# Interface mutations in a minibinder against an EscE/YscE/SsaE co-chaperone

A tryptophan in a loop near the target's N terminus was the most distinctive residue of an otherwise largely helical binding site. The target was an EscE/YscE/SsaE family type III secretion system needle protein co-chaperone from Chromatiaceae, and the binder was a 94-residue helical design. All structures and mutational effects were computed rather than measured.

Target sequence: MTEHHQDQDEPWFEIERRLRDDDEGRERDALQQRLEEAARAVKRQMDVGVSPAEFGGLQAIHQGLEAGIDVIQRVWRVHHPRA

Starting binder sequence: PEELEVVAKELAFAKALLEAIAEEPEFSPEQKKKLLKLLDQHAMAVIELFIMAMEALEEGEIDEEEILEIIREKLEKLKKRLKKAIKELKEENQ

Co-folded model of the target and the binder:
């Protein structure tokens, strides 16, 4: 008796669906650019000179952003193998 | 910010697990395919959470401690879903 399970209330699945439906790579490029801009901001913050503890946190964030870019590209390619 | 660090660490963990599963000799090619797809889906959900956290911080309407609480709650749900899905996949091979 849960008629709401068909309506996707969970935002977590939207990016995969967007990438699957993204024949021209527009969503892939927009997401990648968003993460790249954040990565540059983190790198700039690290270059300013921070404490060792702050550097570790920023480095973890930067590594996560790079991992995210890799995953976006791989998932897009999985759904568009001939592109 | 701590909310970005928490999500970034989960994303890096998911990628490291993808790499470890690809090299695991005990998994069949079919098991590896299912596990890698599951982890890709998890990682995509974590990426969406990362973007949401960044946008919330940029808007500044919600204070950082509240953003962190929201992010931790959503991340916990994703981890729980992943653990359940992995457990179910292992039971299918029994």
């Amino acid at each position: 008796m849960t008629e709401h399970h068909q309506d996707q209330d969970e935002p977590w699945f939207e990016i995969e669906r967007r990438l699957r439906d993204d024949d021209e790579g527009r969503e892939r490029d927009a997401l990648q650019q968003r993460l790249e801009e954040a990565a540059r901001a983190v790198k700039r913050q690290m270059d300013v000179g921070v404490s060792p503890a702050e550097f570790g946190g920023l480095q973890a964030i930067h590594q996560g952003l790079e991992a995210g870019i890799d995953v976006i590209q791989r998932v897009w390619r999985v759904h568009h193998p001939r592109a | 910010p701590e909310e970005l660090e928490v999500v970034a660490k989960e994303l890096a963990f998911a990628k490291a697990l993808l790499e470890a599963i690809a090299e695991e000799p005990e998994f069949s090619p079919e098991q590896k395919k299912k596990l890698l797809k599951l982890l890709d889906q998890h990682a995509m959900a974590v990426i969406e959470l990362f973007i949401m956290a960044m946008e919330a911080l940029e808007e500044g309407e919600i204070d950082e401690e509240e953003i962190l609480e929201i992010i931790r709650e959503k991340l916990e749900k994703l981890k729980k879903r992943l653990k359940k899905a992995i457990k179910e996949l292992k039971e299918e091979n029994q």

Binder helix 1 lay along the target helix from G57 to D70. Helix 2 covered a hydrophobic surface that included target I15, L65, V71, I72 and V75, and helix 3 reached the loop carrying target W12. Each mutant was made from, and compared with, the best binder so far, called the working design.

(1) D40N+A43L+I47M+R81Q changed three helix 2 residues and one in helix 3. D40 had paired with target R74, A43 and I47 had met target V71, and R81 had paired with target E10. In this variant, the predicted interaction was greatly weakened. Both salt bridges disappeared, and M47 exchanged target V71 for L35. The lost charge pairs plausibly contributed, although no mutation was isolated.

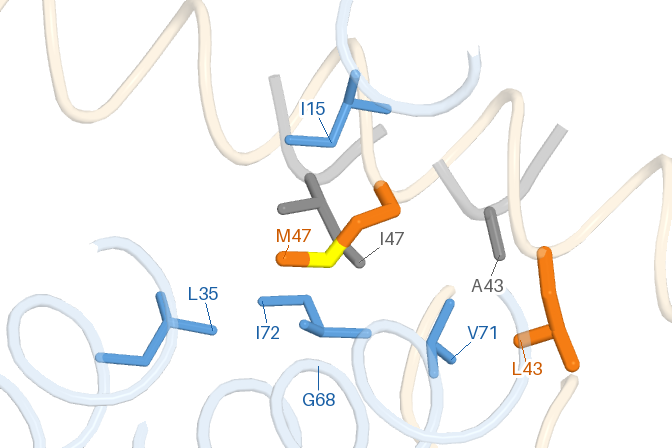
I47M and A43L are shown near target L35, G68, V71 and I72, with old side chains gray, new ones orange and target residues blue. In every panel, a dashed line is a polar contact in that particular model; the text counts only contacts that most of the models share.

(2) L4F+K37R+A45T+E48R altered helices 1 and 2. L4 had touched target I61, A45 and E48 had rested against target W12, and K37 had no stable partner. Predicted binding got much worse. The binder could not be placed reliably, so no contacts were available to explain the loss.

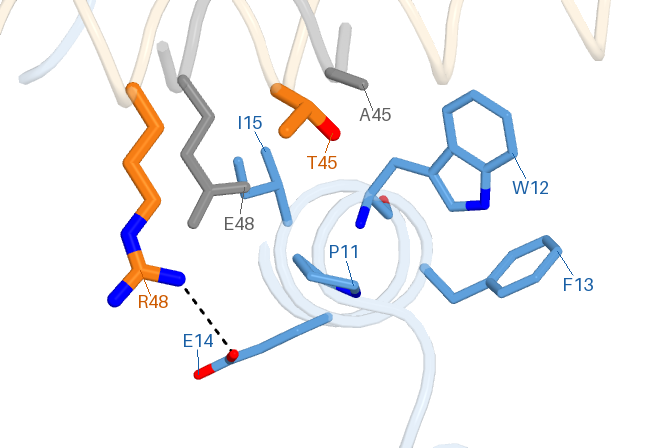
E48R and A45T are shown with target residues P11 to I15.

(3) A12V enlarged a helix 1 alanine that had made no consistent target contact. Predicted affinity improved, and this mutant became the working design. Binder V12 reached target Q63, suggesting that its two extra methyl groups filled unused space between the helices. Elsewhere, binder R81 lost its pairing with target E10 and gained contact with W12.

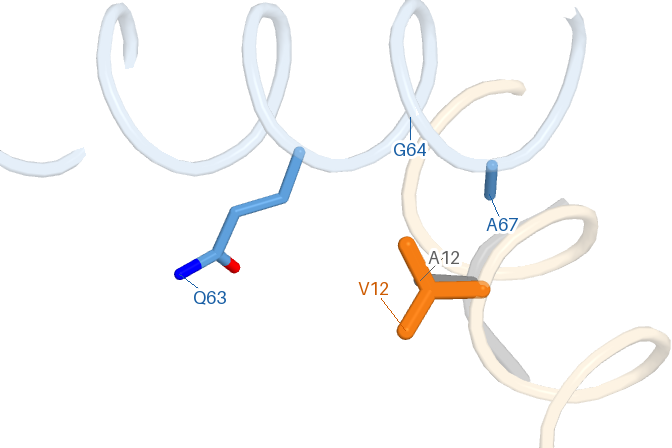
A12V is shown with target Q63, G64 and A67.

(4) L4Y+Q41F introduced aromatic rings where L4 had touched target I61 and Q41, in helix 2, had grazed target F13 and E16. The modelled interaction was greatly weakened. Y4 stayed on I61 and F41 lay against E16, while binder L11, F50 and M54 each lost a contact. The rings may have disturbed the seating of the helices, and phenylalanine offered the glutamate no polar partner.

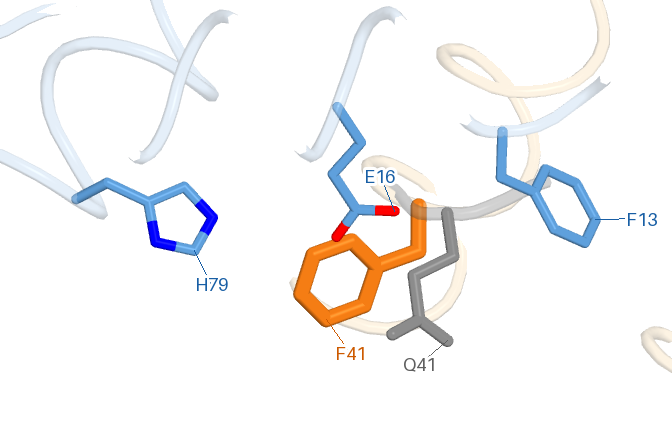
Q41F is shown with target F13, E16 and H79.

(5) E5R+L11F+A43N+E48K changed residues that had contacted, respectively, target G57 and I61, A67 and G68, V71, and I15. Computed binding got much worse. F11 and K48 gained neighbors, but binder V12 left target Q63, binder I47 left target G68, and the D40 salt bridge to target R74 broke. Larger side chains at 11 and 43 may have held the helices apart.

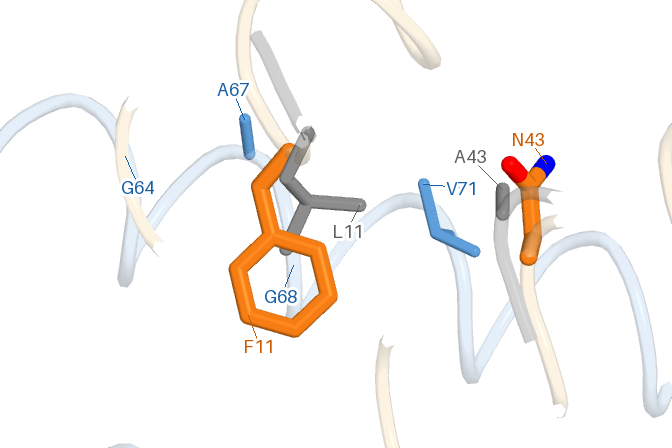
L11F and A43N are shown with target G64, A67, G68 and V71.

(6) K15L+A43I+E55D+R81H spanned three helices. K15 and R81 had paired with target D70 and D9, A43 had touched target V71, and E55 had grazed target R34. Predicted affinity fell far below that of the working design. Both original salt bridges were lost, although D55 formed one with R34. I43 reached nothing beyond V71, so crowding may have compounded the loss of charge pairs.

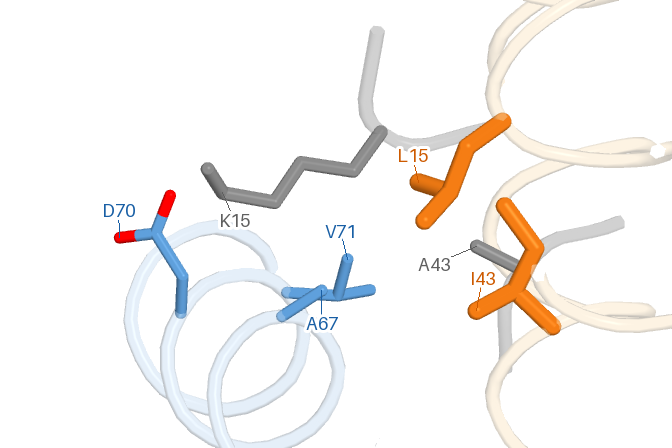
K15L and A43I are shown with target A67, D70 and V71.

(7) K15R+I47A changed the helix 1 partner of target D70 and the helix 2 isoleucine seated on target G68, V71 and I72. The predicted interaction was weakened. R15 kept the salt bridge, whereas A47 only brushed V71. Lost hydrophobic packing at position 47 was therefore the likelier cause.

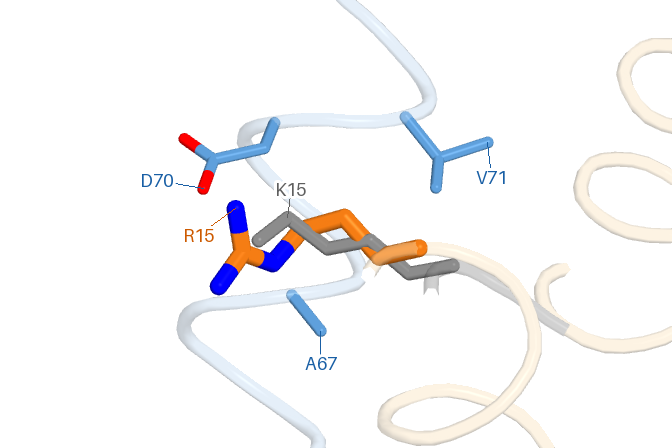
K15R is shown with target A67, D70 and V71.

(8) D40L+F50Y+M54I+E55W ran along helix 2. D40 had paired with target R74, F50 had covered target I61, G64 and L65, M54 had touched target A38 and L65, and E55 had grazed target R34. Modelled binding got much worse. Y50 added a hydrogen bond to the I61 backbone, but I54 lost L65, and the salt bridges to target R74, D70 and R34 disappeared. These losses probably outweighed the new bond.

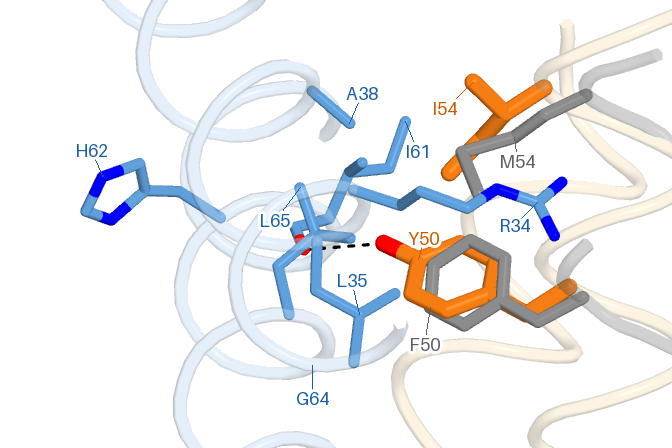
F50Y and M54I are shown with target A38, I61, G64 and L65.

(9) I47T+L78R replaced the isoleucine on target G68, V71 and I72 and a helix 3 leucine on target W12. Predicted affinity diminished. T47 retained only I72, and R78 had no stable target contact. As with alanine, a smaller residue at 47 appeared to underfill the hydrophobic patch, although the loss at W12 could also have mattered.

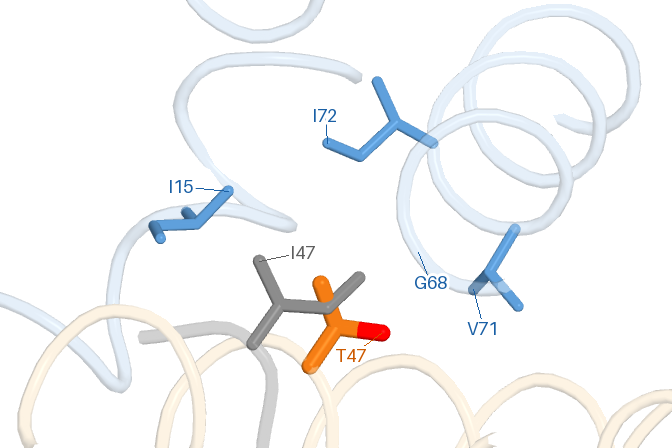
I47T is shown with target I15, G68, V71 and I72.

(10) A22E+K37Q+Q41K+M44L altered helices 1 and 2. A22 and K37 had lacked stable contacts, Q41 had grazed target F13 and E16, and M44 had touched target I15, L19 and V75. The predicted interaction was strengthened, and all four mutations were carried forward. E22 formed a salt bridge with target R74, while K41 formed one with target E16 and lay against W12. L44 kept L19 and V75, and Q37 remained unengaged. The two new charge pairs offered the simplest explanation, though neither was tested alone.

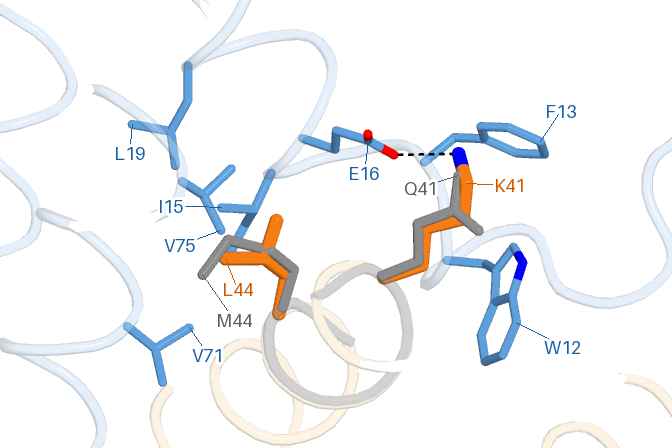
M44L and Q41K are shown with target W12, I15, E16, L19 and V75.

(11) A45L+E48L+F50L+M54V placed aliphatic residues along helix 2. A45 had no stable contact at this stage, E48 had touched target I15, and F50 and M54 had shared target L65. Computed binding got much worse. L45 reached target P11 and W12 and L48 kept I15, but L50 lost target I61 and V54 lost L65. Reduced reach at 50 and 54, or added bulk beside the loop, may have been responsible.

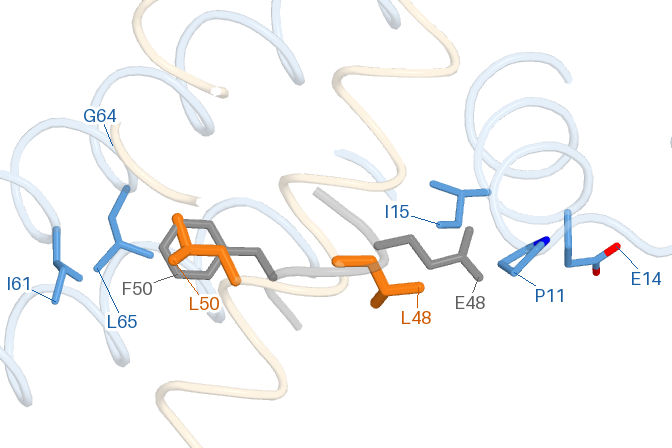
E48L and F50L are shown with target I15, I61, G64 and L65.

(12) E5I+K41M+F50I+E55F replaced the lysine paired with target E16, the phenylalanine on target I61, G64 and L65, and glutamates beside target G57 and R34. Predicted affinity diminished relative to the working design. M41 kept target W12 but lost the salt bridge, and I50 only skimmed L65. Contacts at 5 and 55 were unchanged, pointing to 41 and 50 as the likelier causes.

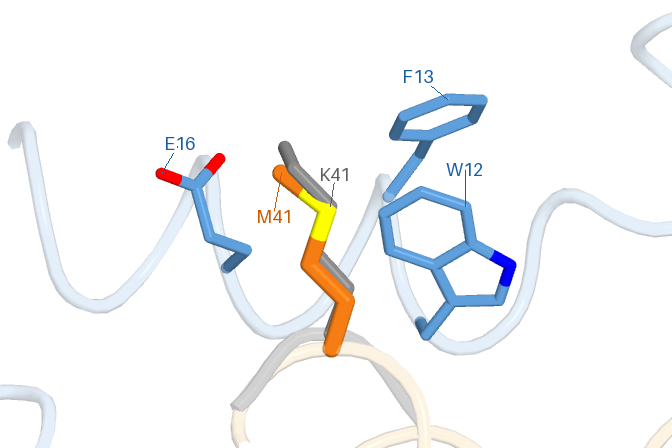
K41M is shown with target W12, F13 and E16.

(13) L38P+K41N+L44F+L78Q altered helices 2 and 3. L38 had grazed target W12, K41 had paired with target E16, L44 had touched target E16, L19 and V75, and L78 had been unengaged. The modelled interaction was greatly weakened. N41 lost the salt bridge and F44 lost L19. Proline, which cannot donate a backbone hydrogen bond, may also have distorted helix 2, along which D40, F50 and M54 each lost a contact.

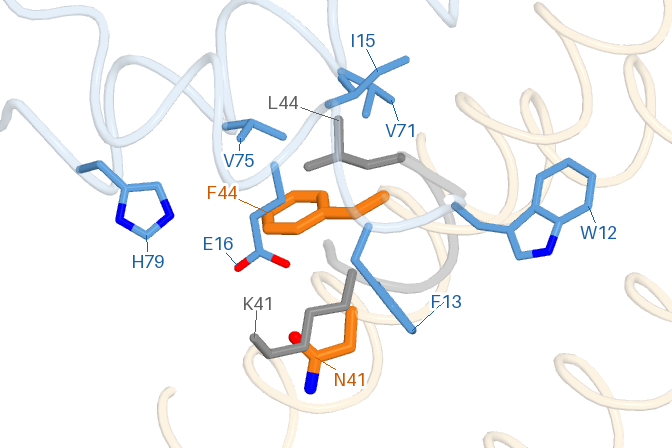
L44F and K41N are shown with target W12, I15, E16 and V75.

(14) I51L moved the branch point of a helix 2 side chain resting on target L35. Predicted binding stayed about where it was, and the mutation was not kept. L51 lightly touched target I15, L31, R34 and L35, apparently trading one firm contact for several marginal ones.

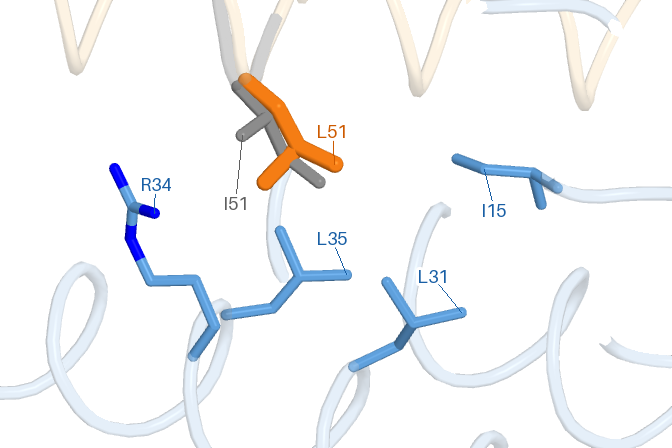
I51L is shown with target I15, L31, R34 and L35.

(15) K33R changed a helix 2 lysine with no stable target contact. Predicted affinity was essentially retained, and the working design was left unchanged. R33 was likewise unengaged, consistent with a charge-preserving substitution outside the interface.

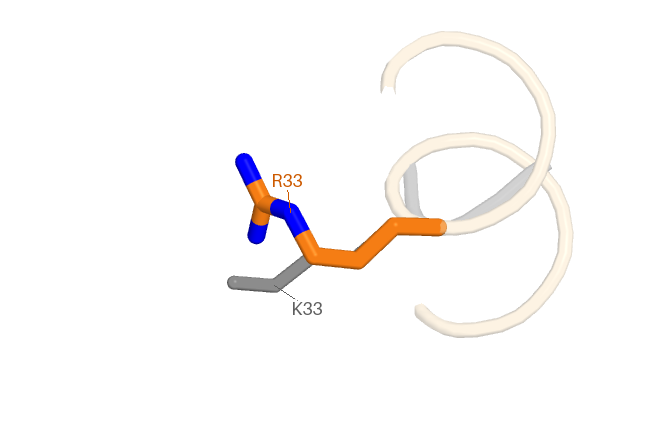
K33R is shown, with no target residue near enough to be drawn.

(16) H42Y+A45G changed two helix 2 residues, of which H42 had grazed target W12 and A45 had no stable contact. The predicted interaction was strengthened, and both mutations were kept. Y42 and G45 only brushed target W12 and F13, respectively, but binder L78, L82 and A85 in helix 3 all gained contact with W12. The benefit thus seemed indirect. Removing a methyl group may have let the loop settle against helix 3, although a contribution from the tyrosine could not be excluded.

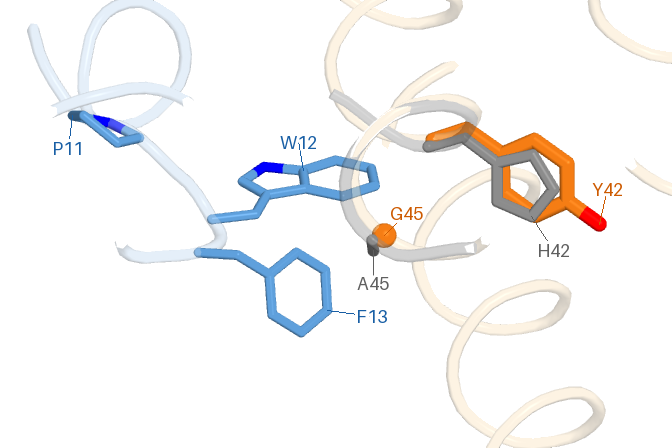
A45G and H42Y are shown with target P11, W12 and F13.

(17) I51L was made in the new working design, where I51 still rested on target L35. Computed binding stayed about the same, and isoleucine was retained. L51 skimmed target L31, R34 and L35, and binder M54 lost target A38. The position appeared to tolerate either isomer.

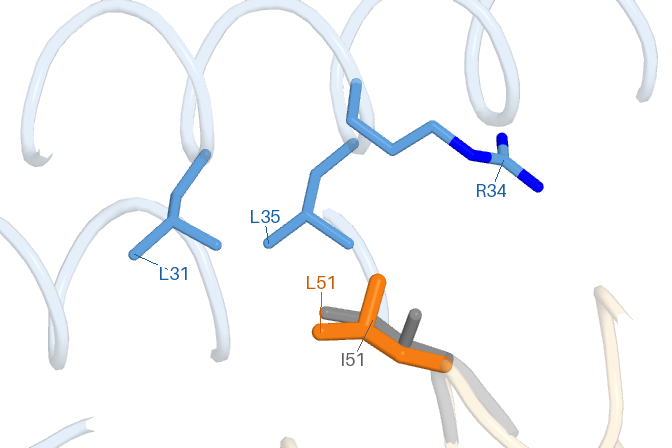
I51L is shown with target L31, R34 and L35.

The best design was mutant 16, which carried A12V+A22E+K37Q+Q41K+H42Y+M44L+A45G. It was predicted to bind far better than the starting design, and its interface was modelled with confidence.

Final binder sequence: PEELEVVAKELVFAKALLEAIEEEPEFSPEQKKKLLQLLDKYALGVIELFIMAMEALEEGEIDEEEILEIIREKLEKLKKRLKKAIKELKEENQ

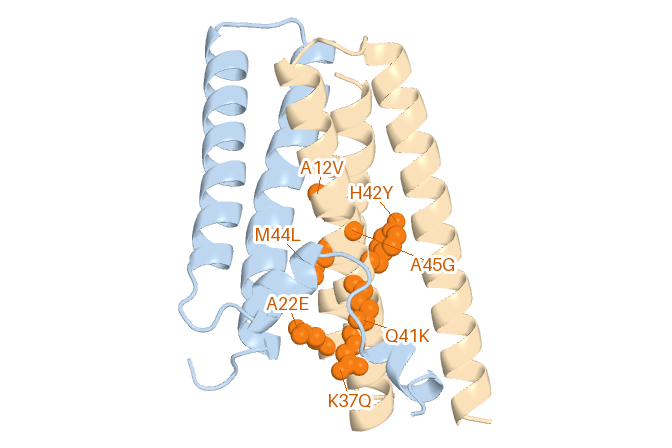
The final complex is shown with the target pale blue, the binder pale orange and side chains that differ from the start as orange spheres.

Overall, the predictions favored a closely fitted hydrophobic center, with binder L44 on target I15 and V75, I47 on target G68, V71 and I72, F50 on target I61, G64 and L65, and M54 on target A38 and L65. Valine suited binder position 12, and either isoleucine or leucine suited 51. Around this center they favored complementary charges: binder K15 with target D70, E22 and D40 with target R74, K41 with target E16, and E58 with target R34. Target W12 was best accommodated by binder K41, L78, R81, L82 and A85, with Y42 and G45 nearby.

The predictions disfavored designs that removed those salt bridges, replaced I47, F50 or M54, enlarged binder positions 4, 43 or 45, substituted E48, or put proline in helix 2. Because these changes came in combinations, each caution remained an inference, but added hydrophobicity did not compensate in the models when fit or charge pairing was lost.